Client: What is the target, and where does the binder sit on it?

Consultant: It is a Fur family peroxide stress response transcriptional regulator from Anaeroplasma, possibly a single domain of it. The site is mainly a helical surface with a connecting loop, mixing nonpolar and charged side chains. All structures and binding effects here are inferred by computation, not measured.

Client: The target sequence is: MQRRNTLQRLRVKEAIDVLGHPTSDELILYMNKTHPDVSLATIYRNLSILLEDGAVIKLKLGNSNIYEAVKEKHYHFVCRECKNIIDIPLDKMNEIMIPKEIMDNQIVDHDFVFFGYCKNCKKNIIWKEDEKNEEVCM

The starting nanobody, numbered sequentially along its chain, is: QVQLVQSGGGLVQAGGSLRLSCAASVRSIIIWNFGWYRQAPGKQRELVADINVYDDTNYADSGKGRFTISRDNAKNTVYLQMNRLKPEDTAVYYCHASGWDRPGDQAWGQGTQVTVSS

In silico complex, binder last:
């Protein structure tokens, strides 16, 4: 089972795990720096196998297509300022009730993507206001 | 969600040297760009040096030839080596990180005071 093809597949999977939510360009850049002997064709071939096997999924979050290693169900938050993507565990969503039916349609699954400002960008917005006031006071 | 923790700095006599460190809270900095900025009292924050994912470096004229930015991908740490320090280098120094081709994905360190006495 430990063929060279299996090794390259594990390397692509590990790169996705390390990067979290990479685009294809980010995955390729990372692989080029960590495993420069691996060709672009090999990266894409193994990515396709990981997608087919269900070990990796492709998601569209905002305007970006990203890859993610398959794990327990979770939601995503996207910061409108920095575009950072944050995983939200299901247990942080205790307040949301998912109906079993909507308009006579049976609901069997759902997903959420939240948009807003991450904790760092909230600070940057406040900081920009403080810099404006500080400039006036000086 | 990158967090940057700075260390180094302090008081040094003119002509002396300091090395600033910036440790990143990511699994890998390999596809991150970094920069060092400084802000003296009453002045705007200004770029001192930057380094991209390809290790291309750029330096502001104020520190060119005296300052060296570097990265250690194994330690997830970026450095600023400052030699032949001048009183004009006195400032709070900040490290900055940005994701490659993700300009909104940024973080700043907490700042480190550098004071250069005559």

The best design so far serves as the template. What happens on mutating the binder's Ile31 to Tyr, in CDR1?

Consultant: The variant is predicted to bind far worse. Ile31 nestles among the target's Leu19, Glu26, Leu29 and Tyr30, whereas with tyrosine the binder cannot be placed reliably. The ring is probably too large for that space.

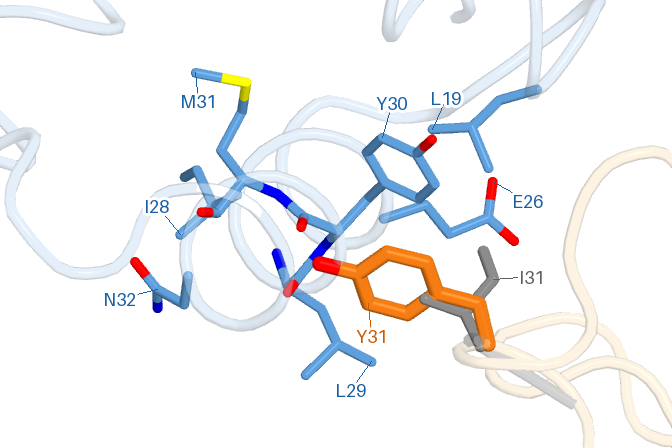
Ile31 to Tyr, overlaid on the template's pose, with the old side chain gray, the new one orange, and target residues including Leu19, Glu26, Leu29 and Tyr30 blue. These views use one predicted model apiece and draw its polar contacts as dashes; the text counts only contacts that most of the models share.

Client: What about Arg27 to Phe, in the same loop?

Consultant: It scores far below the template. Arg27 hydrogen-bonds to the backbone of the target's Asp17 and rests against Val18, while the variant has no dependable pose. Phenylalanine's side chain can neither donate that bond nor complement the nearby acid, which may explain the loss.

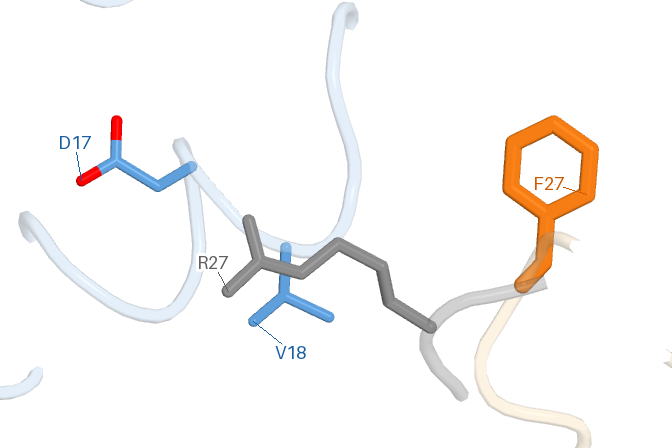
Arg27 to Phe, overlaid on the template's pose, beside target Asp17 and Val18.

Client: And Ile31 to Phe?

Consultant: By the model, this variant is much less likely to bind. Isoleucine's fit against the target's Leu19, Glu26, Leu29 and Tyr30 gives way to an uncertain placement. Since tyrosine behaves similarly, ring bulk seems a likelier cause than tyrosine's hydroxyl.

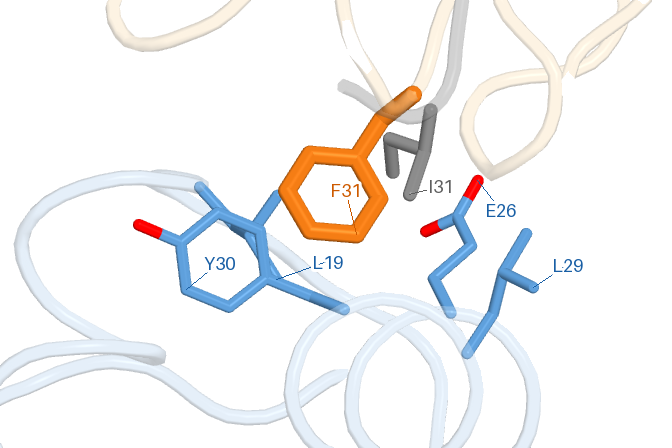
Ile31 to Phe, overlaid on the template's pose, among target Leu19, Glu26, Leu29 and Tyr30.

Client: How does Ile31 to Val fare?

Consultant: It is predicted to bind better and becomes the template. Valine keeps the contacts with the target's Leu19, Glu26 and Leu29 but gives up Tyr30. It is branched like isoleucine and one carbon smaller, so it may let the loop settle more comfortably.

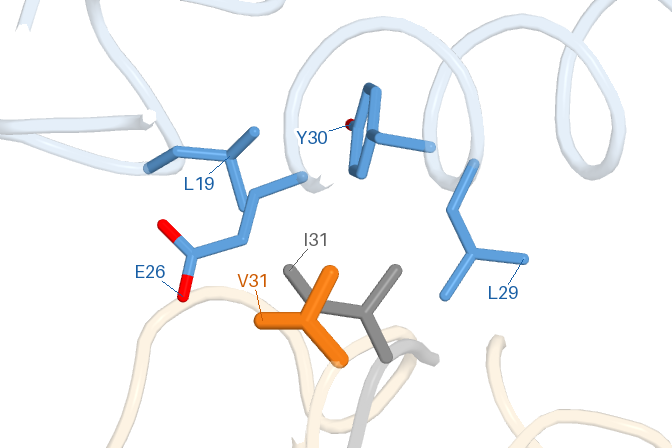
Ile31 to Val, with target Leu19, Glu26, Leu29 and Tyr30.

Client: In CDR3, what does Gly99 to Arg do?

Consultant: The modelled interface improves, and the mutation joins Val31 in the template. Glycine has no consistent contact, whereas arginine hydrogen-bonds to the backbone of the target's Leu19 and lies against Glu26, forming a salt bridge. Meanwhile, the binder's Arg102 loses its own bridge to Glu26, and Arg27 loses its hydrogen bond to the backbone of target Asp17. The new contacts apparently outweigh those losses.

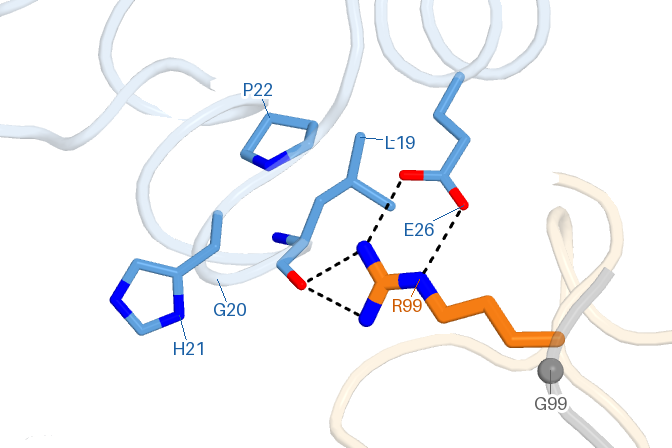
Gly99 to Arg, with target Leu19, Gly20, His21, Pro22 and Glu26.

Client: Suppose we take Arg99 to Phe?

Consultant: That is predicted to destabilize the complex greatly. Arginine's bonds to the target's Leu19 backbone and Glu26 are impossible for a phenyl ring, and no trustworthy pose emerges. This suggests that the position needs charge and hydrogen bonding more than bulk.

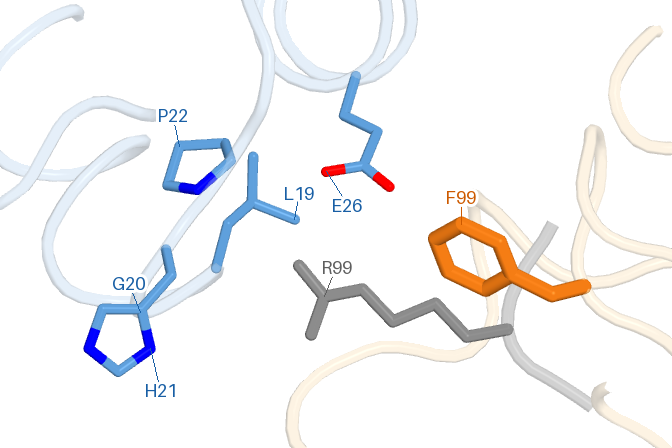
Arg99 to Phe, with target Leu19 through Pro22, and Glu26.

Client: What comes of Tyr54 to Ser, in CDR2?

Consultant: It scores about level with the template, which stays as it is. Tyrosine leans on the target's Leu29, while serine only grazes Kern-free space near Lys33. The aromatic contact therefore seems dispensable.

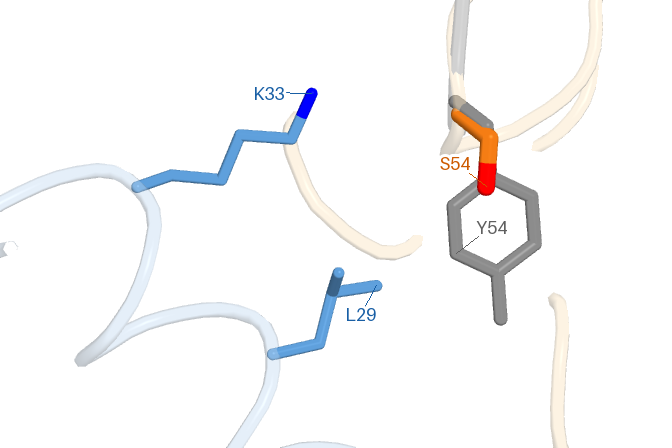
Tyr54 to Ser, with target Leu29 and Lys33.

Client: And its neighbor, Asp55 to Trp?

Consultant: The modelled interface deteriorates sharply. In the current template, Asp55 forms a salt bridge with the target's Lys33; with tryptophan, the binder's position is unresolved. Lost charge pairing, added bulk or both could be responsible.

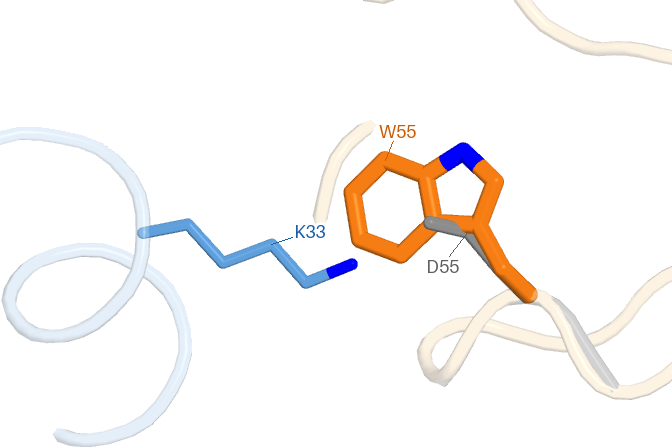
Asp55 to Trp, overlaid on the template's pose, near target Lys33.

Client: What is the effect of Ile30 to Pro, in CDR1?

Consultant: Predicted binding is far worse. Ile30 lies against the target's Tyr30 and Lys33, but the proline variant finds no convincing arrangement. Proline has less reach and restricts the backbone, so it may both remove that packing and distort the loop.

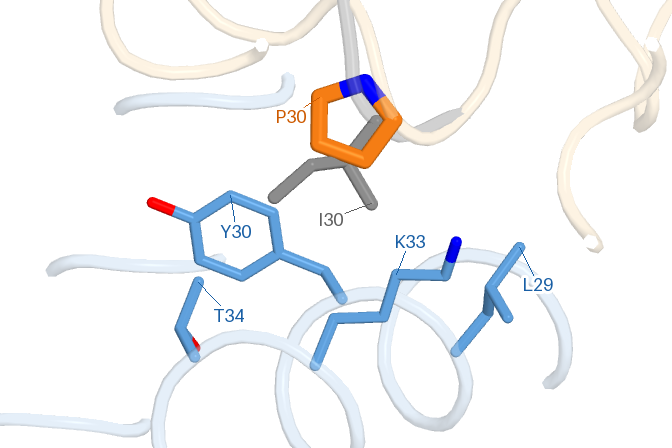
Ile30 to Pro, overlaid on the template's pose, with target Leu29, Tyr30, Lys33 and Thr34.

Client: How about Val53 to Pro, in CDR2?

Consultant: Predicted binding is essentially unchanged, so the template keeps valine. Both residues touch the target's Leu29 and hydrogen-bond to Lys33 through their own backbone, and the variant adds a contact between binder Arg102 and target Lys83. The backbone here presumably already has a shape that proline can adopt.

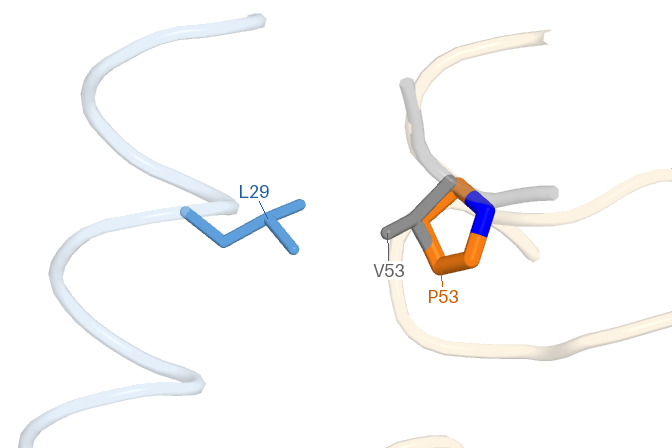
Val53 to Pro, beside target Leu29.

Client: What does Asp55 to Glu give?

Consultant: The variant scores below the template. Glutamate keeps the charge but loses the salt bridge to the target's Lys33 and finds no steady partner. Elsewhere, binder Arg102 regains its bridge to target Glu26, while binder Asp101 stops packing against target Thr23. The longer side chain may place the charge poorly.

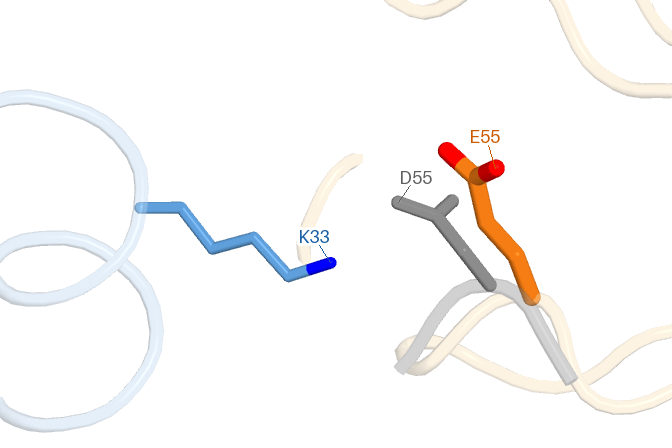
Asp55 to Glu, near target Lys33.

Client: And Asp101 to Leu, in CDR3?

Consultant: This mutation is predicted to stabilize the complex, and it is carried forward. Asp101 hydrogen-bonds to the target's Thr23 and touches Thr23 and Glu26, but its negative charge sits close to that of target Asp25. Leucine keeps only the Glu26 contact. In addition, binder Arg99 gains a hydrogen bond to the backbone of target Gly20, and binder Arg102 meets target Lys83. Relief of charge repulsion is a plausible reason.

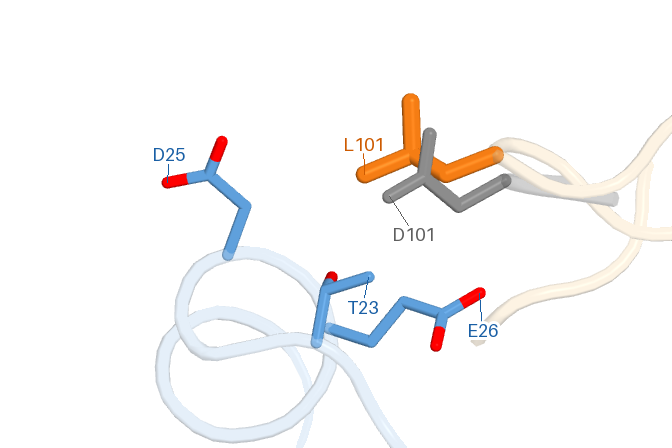
Asp101 to Leu, with target Thr23, Asp25 and Glu26.

Client: What happens with Asp55 to Lys?

Consultant: It is less likely to bind, by the model. The salt bridge to the target's Lys33 disappears, and the new lysine, which shares that residue's charge, makes no lasting contact. Together with tryptophan and glutamate, this suggests that both charge and length matter here.

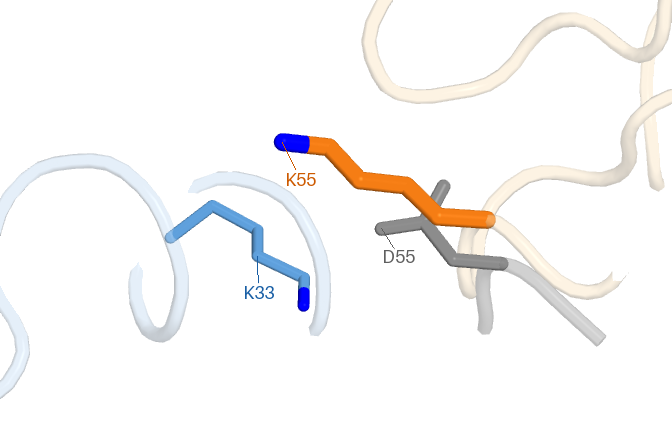
Asp55 to Lys, near target Lys33.

Client: How does Leu101 to Ser compare?

Consultant: The two score about alike, and leucine stays. Serine retains the contact with the target's Glu26 and adds hydrogen bonds to it from both side chain and backbone. Since a small polar residue serves as well, the earlier gain probably owes more to removing aspartate's charge than to leucine's hydrophobicity.

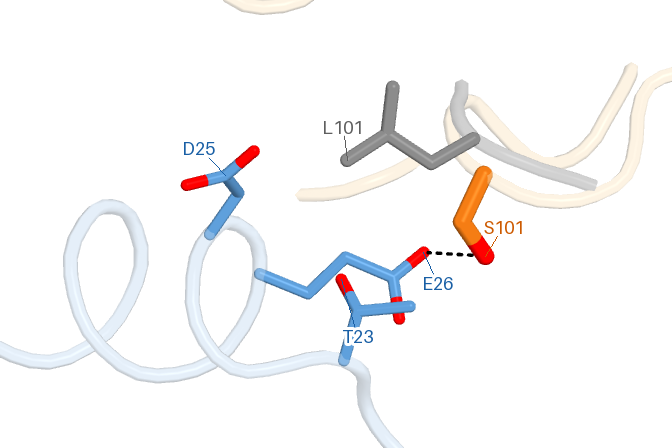
Leu101 to Ser, with target Thr23, Asp25 and Glu26.

Client: What about Phe34 to Met, in CDR1?

Consultant: The modelled interface is neither better nor worse, so phenylalanine remains. Neither residue engages the target steadily, which fits that result. The binder's Arg27 comes near the similarly charged Lys71 of the target, at no evident cost.

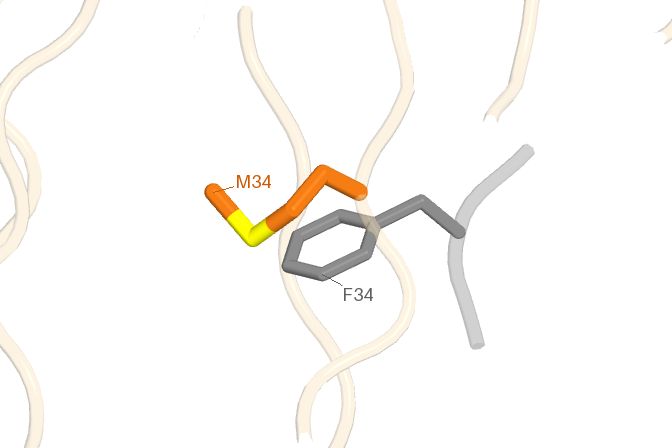
Phe34 to Met, with no target residue close enough to be drawn.

Client: Which design comes out best overall?

Consultant: The one combining Ile31 to Val, Gly99 to Arg and Asp101 to Leu. It is predicted to bind far better than the starting nanobody, and its interface is modelled with confidence. Its sequence is: QVQLVQSGGGLVQAGGSLRLSCAASVRSIIVWNFGWYRQAPGKQRELVADINVYDDTNYADSGKGRFTISRDNAKNTVYLQMNRLKPEDTAVYYCHASRWLRPGDQAWGQGTQVTVSS

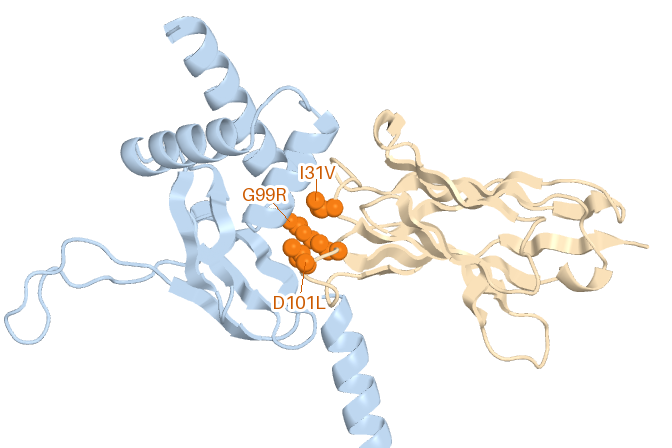
The whole final complex, with the target pale blue, the binder pale orange, and side chains that differ from the start as orange spheres.

Client: So what does this target want from a binder?

Consultant: The predictions favor aliphatic side chains against its nonpolar patch around Leu19, Leu29 and Tyr30, with isoleucine at binder position 30 and the smaller valine at 31. Around these they favor complementary charges: binder Arg99 pairing with target Glu26 and bonding to the Leu19 and Gly20 backbone, binder Arg27 pairing with target Asp17, and binder Asp55 pairing with target Lys33. Binder position 101, near the target's acidic Asp25 and Glu26, does better uncharged, as leucine or serine.

The binder's Trp100 and Arg102 also contact the target, though no variant tests them, while positions 34, 53 and 54 tolerate the mutations tried. The predictions argue against aromatic rings at binder positions 27, 31, 55 and 99, proline at 30, a longer or oppositely charged side chain at 55, and a negative charge at 101.